# Antibody variants against a retrotransposon gag domain-containing protein

The target was the retrotransposon gag domain-containing protein of Dorcoceras hygrometricum: MREMGVVISWESFRTTFHQEYTLESYYNTKEREFVNLVQGNLKVAEYARQFSSLLSYAPHVANQEWTKQSRFLRGLRPDLFQLVLAGSPSNYAEAVDRTIDI

The starting Fv, numbered sequentially along its heavy (H:) and light (L:) chains, with unprefixed residues belonging to the target, was: VH: QVQLKQSDAELVKPGASVKISCKASGYTFDVSVTHWVKQKPEQGLDWIGYINPEKDYTKYNEKFKDKVTLTADKSSSTASMHLNSLTSEDSAVYFCKRYDPLGNYWGQGTTLTVSS VL: DILMTQSHKFMSTSVGDRVSITCKASQDIKKYLAWYQQKPGRSPKVLIYSASSRYTGVPDRFTGSGSGTDFTLTISNVQSEDLTDYFCQQHRTLPFTFGVGTKLELK

The two are predicted to dock like this:
Amino acid sequence: MREMGVVISWESFRTTFHQEYTLESYYNTKEREFVNLVQGNLKVAEYARQFSSLLSYAPHVANQEWTKQSRFLRGLRPDLFQLVLAGSPSNYAEAVDRTIDI
Amino acid sequence: QVQLKQSDAELVKPGASVKISCKASGYTFDVSVTHWVKQKPEQGLDWIGYINPEKDYTKYNEKFKDKVTLTADKSSSTASMHLNSLTSEDSAVYFCKRYDPLGNYWGQGTTLTVSS
Amino acid sequence: DILMTQSHKFMSTSVGDRVSITCKASQDIKKYLAWYQQKPGRSPKVLIYSASSRYTGVPDRFTGSGSGTDFTLTISNVQSEDLTDYFCQQHRTLPFTFGVGTKLELK
Repeated sequence: MREMGVVISWESFRTTFHQEYTLESYYNTKEREFVNLVQGNLKVAEYARQFSSLLSYAPHVANQEWTKQSRFLRGLRPDLFQLVLAGSPSNYAEAVDRTIDI
Repeated sequence: QVQLKQSDAELVKPGASVKISCKASGYTFDVSVTHWVKQKPEQGLDWIGYINPEKDYTKYNEKFKDKVTLTADKSSSTASMHLNSLTSEDSAVYFCKRYDPLGNYWGQGTTLTVSS
Repeated sequence: DILMTQSHKFMSTSVGDRVSITCKASQDIKKYLAWYQQKPGRSPKVLIYSASSRYTGVPDRFTGSGSGTDFTLTISNVQSEDLTDYFCQQHRTLPFTFGVGTKLELK
């Protein structure tokens, strides 16, 4: 075992391994936050911002227009949900725009 | 693909009541609404109201609130419009329109004729 | 209630032409204007939503423009199948309201 070469390689391995586990844990936490996200007491703009921010951690939602739109709408407060739904938004972007414009 | 089938044309007498149905085949979403629209020849279109079956939530155009009752049966995917105290002014083609995140779908229309 | 006015009940055109159908709202509806096409005996078909967004499957010769109170549906390179009725509808404020329609006819 070459002392300095192995030590540097071993430390490089540990650092890389720790970074990958930390990144995976971060992504799992963010995906769980997305799954649990609802408007609740959030202002409309803040709900929309958090939803958009968390989408990148849920690619199977972000890549399906109808899923993305449905998840966004279902998280709205009931009174706002009905008003946005009445306008028949044709995609996620329109659903977000209509929500903000109310 | 969602299809909407409306009940057959109706010929009824003044003063009667009628129920027009709109059955959806295909997907069921908890994020959906069914709108109702009245179309008279040469008078264009009037929005009647909508119903969300998941929440039993209805909203009516004020000009129809005393004429129309909207209901939905989630188990059969059927929305219905009840019209009461019919007069010749109620003679029209009535459409249901379903909205969900996949699209907007129109029924074929139901012709209602109110004649003595 | 928001009144939707289509100033021309009939408009004449020829196949291959460009035609513009107008719609005016009595109040600011921002971008929340839809355009429908309806052929005789058929259900309405949505062409444009949110003033300018083309619905899936609608040919690119149909273009919506405008905001606020003044809106336009433009049909470029008119085809024979386009010679039918067109309605605007505001979808901002309940009750939703429609224009009375414009019928596009062969010149």

All structures and binding outcomes here were computed, and none was measured.

Candidate 1. H:p.Ser32Tyr + H:p.Lys55Gln + L:p.Arg92Asp ranked far lower than the starting design. H:Lys55 had rested against Phe81, while H:Ser32 and L:Arg92 only grazed Leu85 and Arg98, respectively. The variant could not be placed reliably on the target, and no single replacement could be blamed.

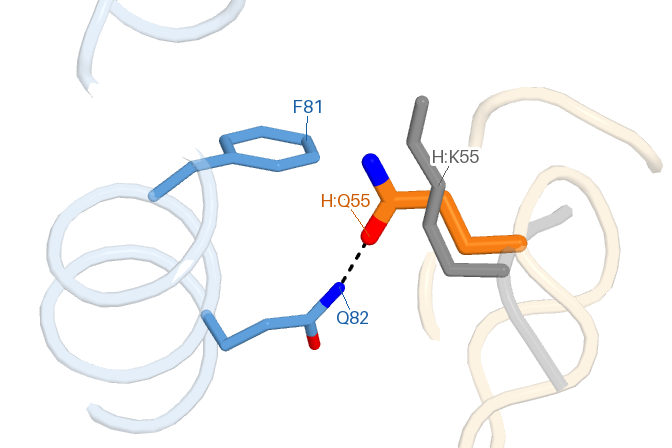
H:p.Lys55Gln beside Phe81 and Gln82, with the old side chain gray, the new one orange and target residues blue. In every panel, a dashed line is a polar contact in that particular model; the text follows the consensus of the predictions, so the two can differ.

Candidate 2. With H:p.Val33Thr + L:p.Arg92Lys, predicted binding was essentially unchanged. Threonine, similar in shape to valine, kept the contact with Leu85. L:Lys92 formed a hydrogen bond to Arg98 through its own backbone, with no evident benefit. The starting design remained the running best.

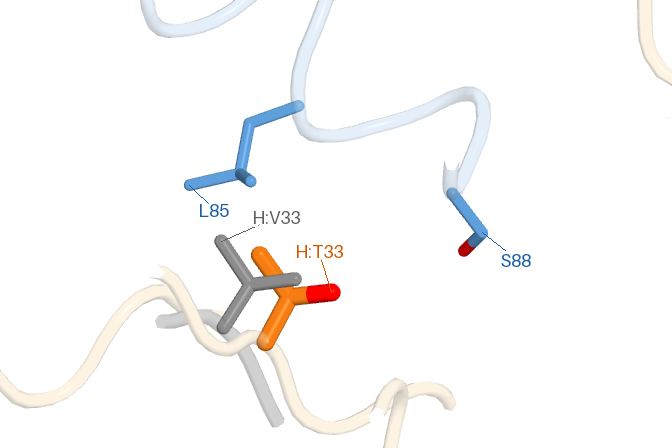
H:p.Val33Thr beside Leu85 and Ser88.

Candidate 3. Computed binding went down sharply with H:p.Asp30Gly + H:p.Tyr50Trp. H:Asp30 had formed a salt bridge with Arg74, and H:Tyr50 had touched Ala86 and hydrogen-bonded to the Gln82 backbone. Glycine has no charge, and tryptophan adds bulk while lacking the hydroxyl. Either could have mattered, but no dependable pose emerged to distinguish them.

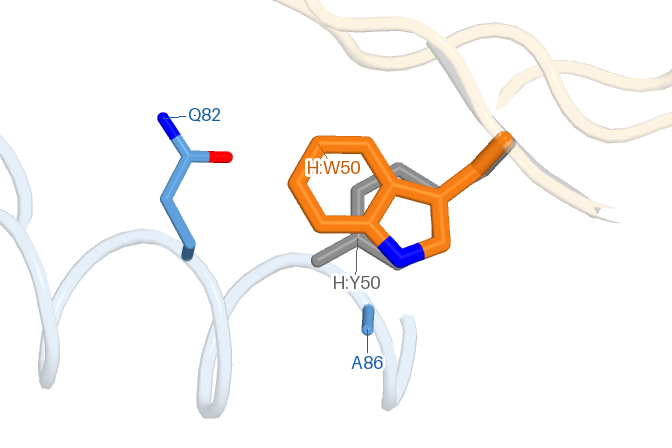
H:p.Tyr50Trp near Gln82 and Ala86, with the variant overlaid on the earlier pose.

Candidate 4. H:p.Leu102Arg + L:p.Phe96Trp ranked about level with the running best and was not kept. H:Arg102 lay against Trp66 as leucine had, while L:Trp96 contacted Ser88 instead of Ala86. H:His35 and H:Asn104 gained hydrogen bonds to Ser88, but those from H:Tyr50 to Gln82, H:Tyr99 to Pro89 and L:Ser50 to Glu94 disappeared. Gains and losses may have cancelled.

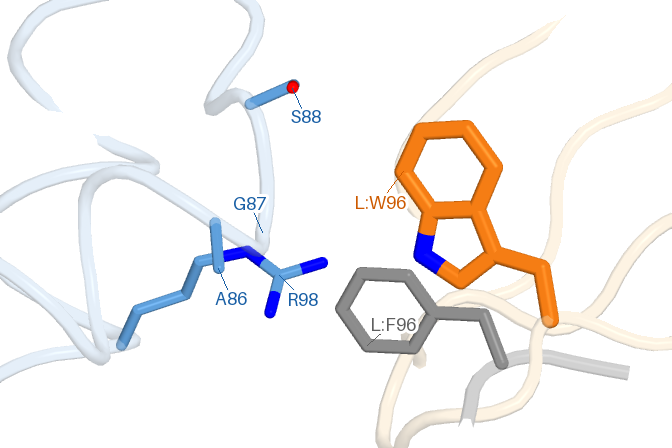
L:p.Phe96Trp among Ala86, Gly87, Ser88 and Arg98.

Candidate 5. Predicted binding was greatly reduced by H:p.Tyr99Phe + L:p.Tyr32Leu. H:Tyr99 had nestled against Leu85, Ser88 and Pro89, hydrogen-bonding to Gln69 and the Pro89 backbone. L:Tyr32 had lain against Arg98 and Asp101, hydrogen-bonding to Asp101 and the Asp97 backbone. Both replacements removed a hydroxyl from a well-connected site, which might explain why the modelled placement became unreliable.

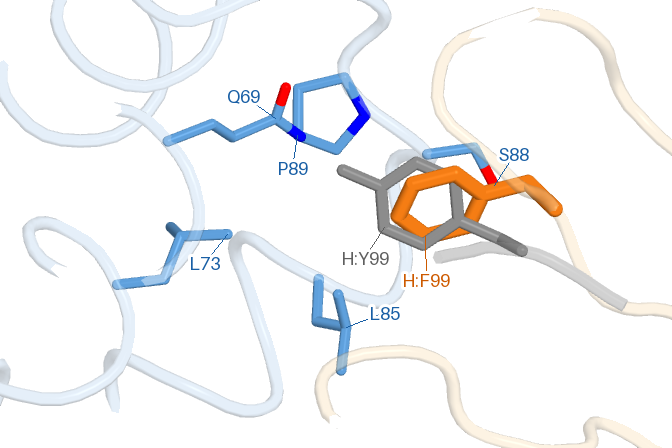
H:p.Tyr99Phe among Gln69, Leu73, Leu85, Ser88 and Pro89.

Candidate 6. H:p.Asp30Ser + H:p.Tyr99Trp ranked much lower, with no trustworthy pose. Serine could not reproduce the salt bridge to Arg74, and tryptophan, though aromatic, is larger than tyrosine and carries its hydrogen-bond donor elsewhere. Their separate effects remained unknown.

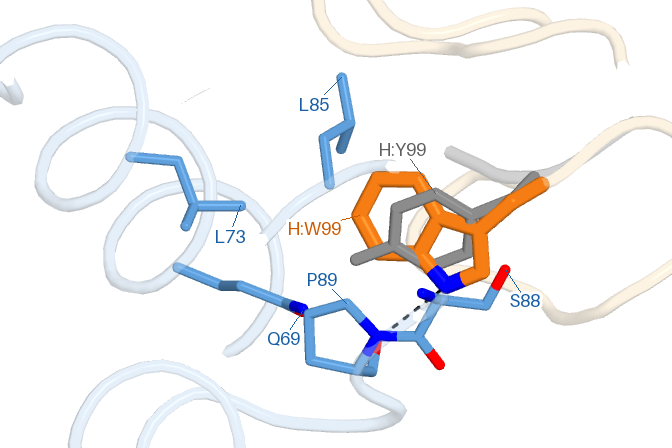
H:p.Tyr99Trp among Gln69, Leu73, Leu85, Ser88 and Pro89.

Candidate 7. On its own, H:p.Ser32Asp reduced predicted binding and left the pose uncertain. The serine had only brushed Leu85, so its contacts did not explain the drop. Together with the tyrosine in candidate 1, this suggested that the position in the first heavy-chain loop may need a small, neutral residue.

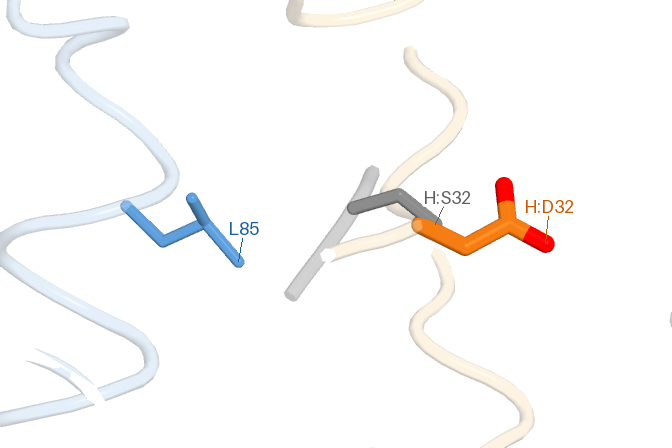
H:p.Ser32Asp near Leu85.

Candidate 8. L:p.Arg92Ile left computed binding about where it was. Like arginine, isoleucine hardly reached Arg98, and nearby L:Lys30 gained a hydrogen bond to the Asp101 backbone. A positive charge at this position seemed dispensable in the starting design, which stayed the running best.

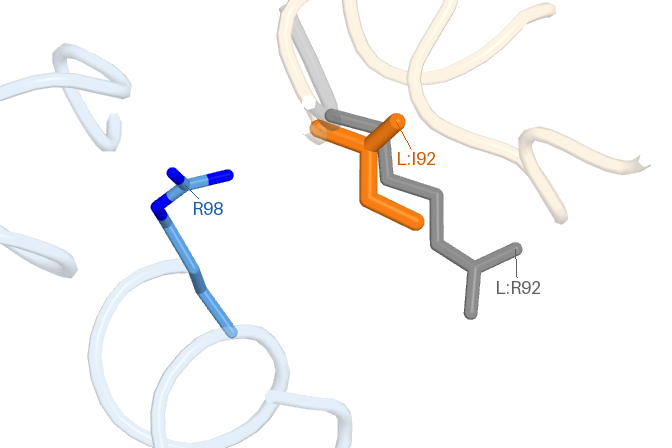
L:p.Arg92Ile near Arg98.

Candidate 9. For H:p.Tyr50Lys + L:p.Lys30Tyr + L:p.Phe96Ile, computed binding went down steeply. The replacements removed both aromatic rings touching Ala86, the tyrosine's bond to the Gln82 backbone and the L:Lys30 salt bridge with Asp101. Without a credible pose, the loss could not be divided among them.

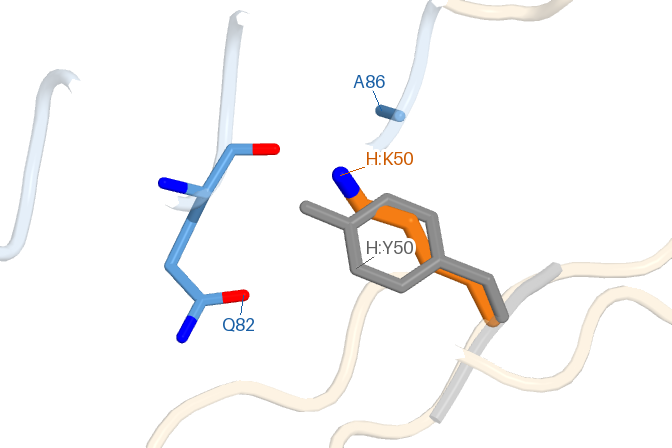
H:p.Tyr50Lys near Gln82 and Ala86, with the variant overlaid on the earlier pose.

Candidate 10. L:p.His91Lys ranked higher and became the running best. The backbone at this position in the third light-chain loop still hydrogen-bonded to Arg98, and the lysine added a bond to the Gly87 backbone, plausibly because its long, flexible side chain could reach the carbonyl. L:Lys31 also settled against Asp97, and L:Tyr32 gained a bond to the Arg98 backbone.

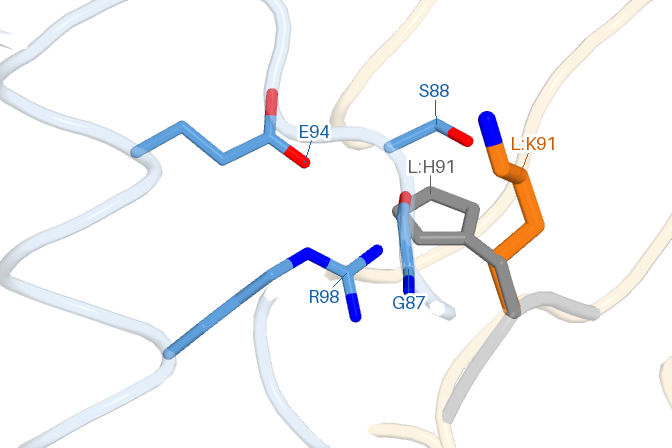
L:p.His91Lys among Gly87, Ser88, Glu94 and Arg98.

Candidate 11. Predicted binding was improved by H:p.Leu102Arg + L:p.Lys91Ser, and both were carried forward. L:Ser91 gave up the Gly87 bond but added a hydrogen bond to Arg98 alongside its backbone one. L:Arg92 now touched Asp101 and bonded to its backbone, while L:Lys30 lost its salt bridge there. H:Arg102 lacked the leucine's steady contact with Trp66. A small hydroxyl may suit Arg98 better than another positive charge, although neither replacement was isolated.

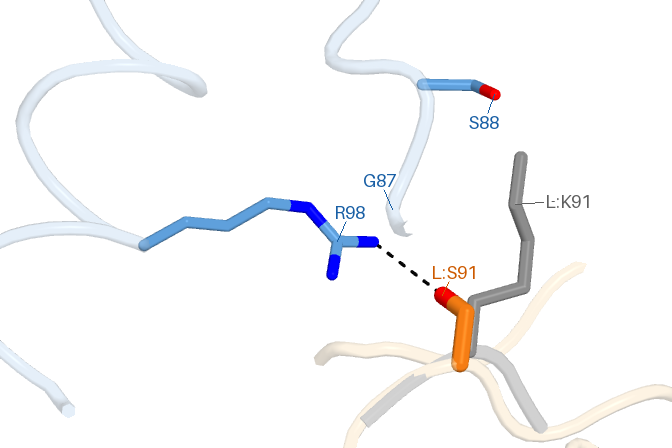
L:p.Lys91Ser beside Gly87, Ser88 and Arg98.

Candidate 12. H:p.Tyr99His ranked far below the running best. Histidine touched Leu85, Ala86 and Ser88 but lost the contacts with Trp66 and Pro89 and the hydrogen bonds to Gln69 and the Pro89 backbone. H:His35 also left Ala86, and L:Arg92 no longer leaned on Asp101. As phenylalanine and tryptophan had hinted, this site in the third heavy-chain loop appeared to need tyrosine's particular reach and hydroxyl.

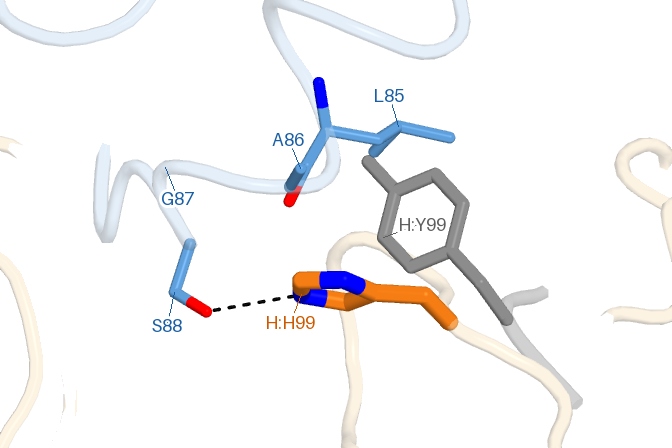
H:p.Tyr99His among Leu85, Ala86, Gly87 and Ser88, with the old binder overlaid on the new pose.

Candidate 13. Computed binding went down with H:p.Asn52Asp. Asparagine had hydrogen-bonded to Gln82, whereas aspartate merely skimmed Phe81. The pose shifted: H:Val31 and H:Val33 lost Leu85 and H:Val31 lost Arg74, while H:Val33 and H:His35 met Gln82 and H:Phe29 met Ser70. Exchanging an amide that can donate hydrogen bonds for a charged acceptor probably unsettled this patch.

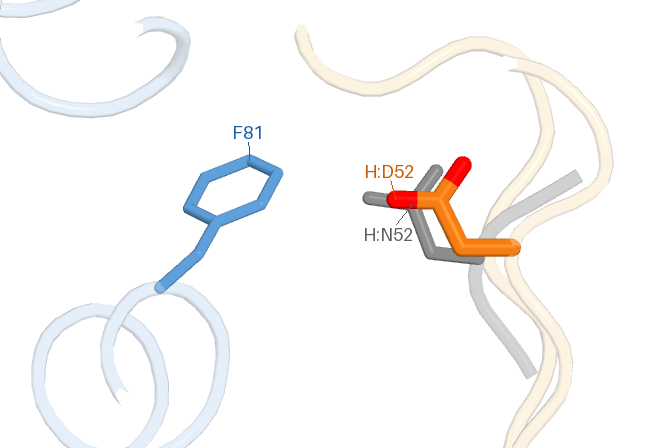
H:p.Asn52Asp near Phe81, with the old binder overlaid on the new pose.

Candidate 14. H:p.Asn104Arg made no real difference to predicted binding and was set aside. Asparagine had scarcely reached Ser88; the longer arginine lay against it and hydrogen-bonded to its backbone and to Ser90. Meanwhile, L:Tyr49 lost its bond to Asn91. The extra polar contacts on this target loop brought no net gain.

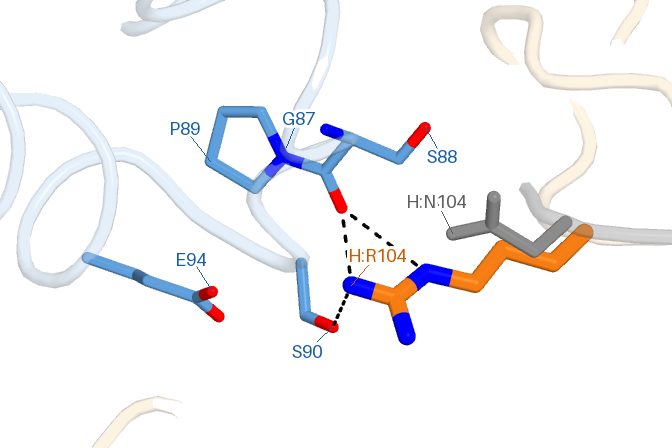
H:p.Asn104Arg among Gly87, Ser88, Pro89, Ser90 and Glu94.

Candidate 15. After H:p.Val31Ile, the ranking held steady and the running best stood. Isoleucine kept valine's contacts with Ser70, Arg74 and Leu85 and traded Trp66 for Phe81, while H:His35 lost a hydrogen bond to Ser88. This helical surface seemed to accept either branched hydrophobic side chain.

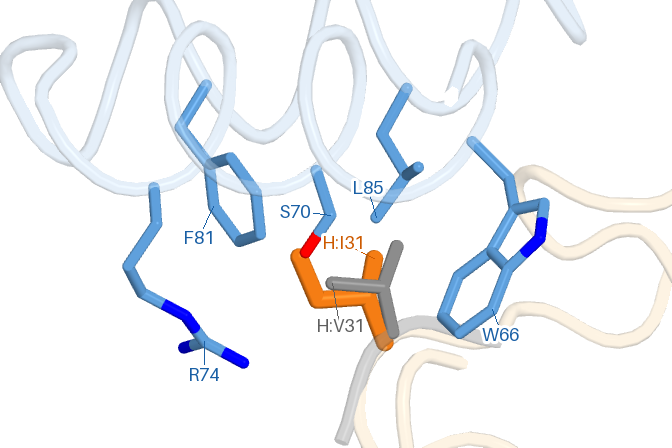
H:p.Val31Ile among Trp66, Ser70, Arg74, Phe81 and Leu85.

Candidate 16. Computed binding went up with H:p.Lys55Asn + H:p.Tyr57His + L:p.Tyr49Ala, giving a new running best. H:Asn55 stayed at the fringe of Gln82, and H:His57 preserved a ring against it. In the framework, L:Ala49 lost the tyrosine's bond to Asn91 and most of its contact with Ser90. Elsewhere, H:Phe29 reached Ser70, H:Pro101 reached Gln69 and H:Lys97 bonded to Ser88. H:Val31 left Leu85, and the bonds from H:His35 to Ser88 and H:Tyr50 to Gln82 disappeared. Smaller side chains may have let the antibody settle differently, but the contacts offered no clear explanation.

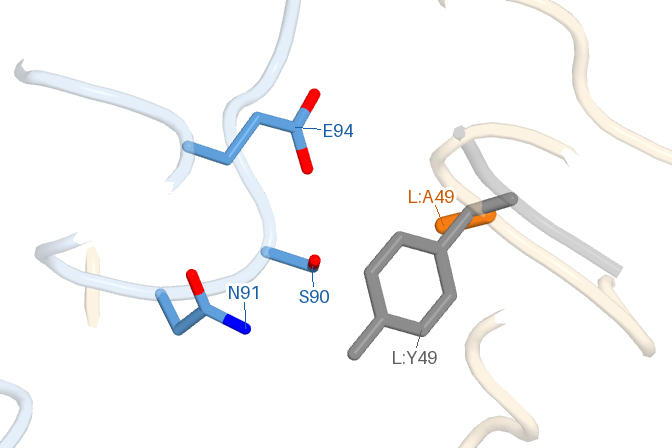
L:p.Tyr49Ala near Ser90, Asn91 and Glu94.

Candidate 17. Predicted binding was effectively unchanged by H:p.Thr34Val, which was not retained. Neither threonine nor the similarly sized valine made lasting contact with the target.

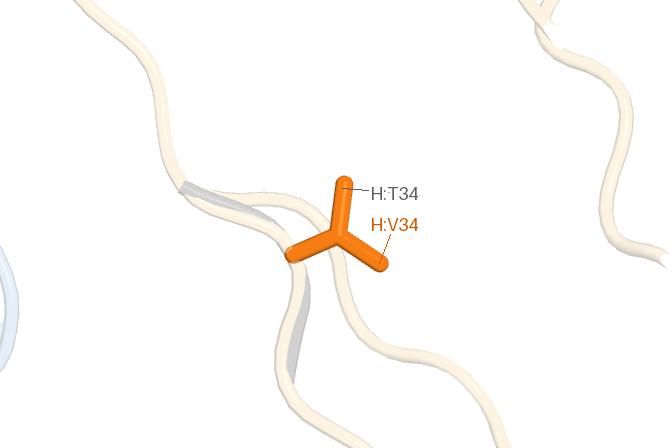
H:p.Thr34Val, with no target residue close enough to be drawn.

Candidate 16 was the overall best. It carried H:p.Lys55Asn + H:p.Tyr57His + H:p.Leu102Arg + L:p.Tyr49Ala + L:p.His91Ser and ranked far higher than the start, with a confidently predicted interface in which H:Arg102 touched Trp66.

Its sequence was: VH: QVQLKQSDAELVKPGASVKISCKASGYTFDVSVTHWVKQKPEQGLDWIGYINPENDHTKYNEKFKDKVTLTADKSSSTASMHLNSLTSEDSAVYFCKRYDPRGNYWGQGTTLTVSS VL: DILMTQSHKFMSTSVGDRVSITCKASQDIKKYLAWYQQKPGRSPKVLIASASSRYTGVPDRFTGSGSGTDFTLTISNVQSEDLTDYFCQQSRTLPFTFGVGTKLELK

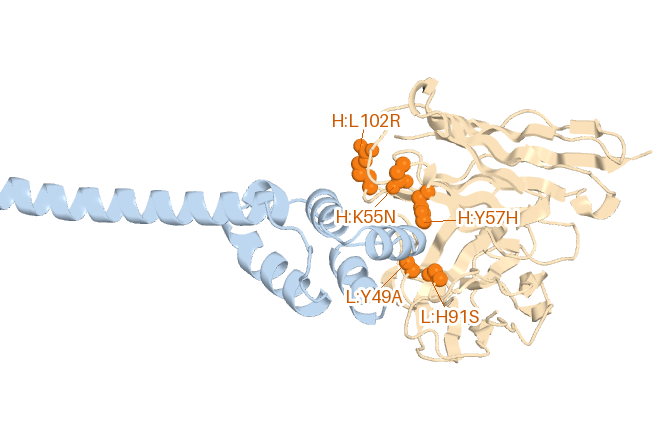
The final complex, with the target pale blue, the binder pale orange and side chains differing from the start as orange spheres.

Against this target, the predictions favored tyrosine at H:99, spanning Gln69, Leu85 and Pro89, and a neutral amide at H:52 facing Gln82. Valine or isoleucine suited H:31, and valine or threonine suited H:33 against Leu85. At L:91, lysine bonding to Gly87 outranked histidine, and serine bonding to Arg98 featured in the best design. That design also kept H:Asp30 paired with Arg74, L:Lys31 paired with Asp97, L:Tyr32 against Arg98 and Asp101, and the rings of H:Tyr50 and L:Phe96 on Ala86, although none of these was tested alone. Smaller residues at H:55, H:57 and L:49 were favored as a group. The predictions argued against replacing H:Tyr99, placing aspartate at H:32 or H:52, and disturbing several well-connected residues at once.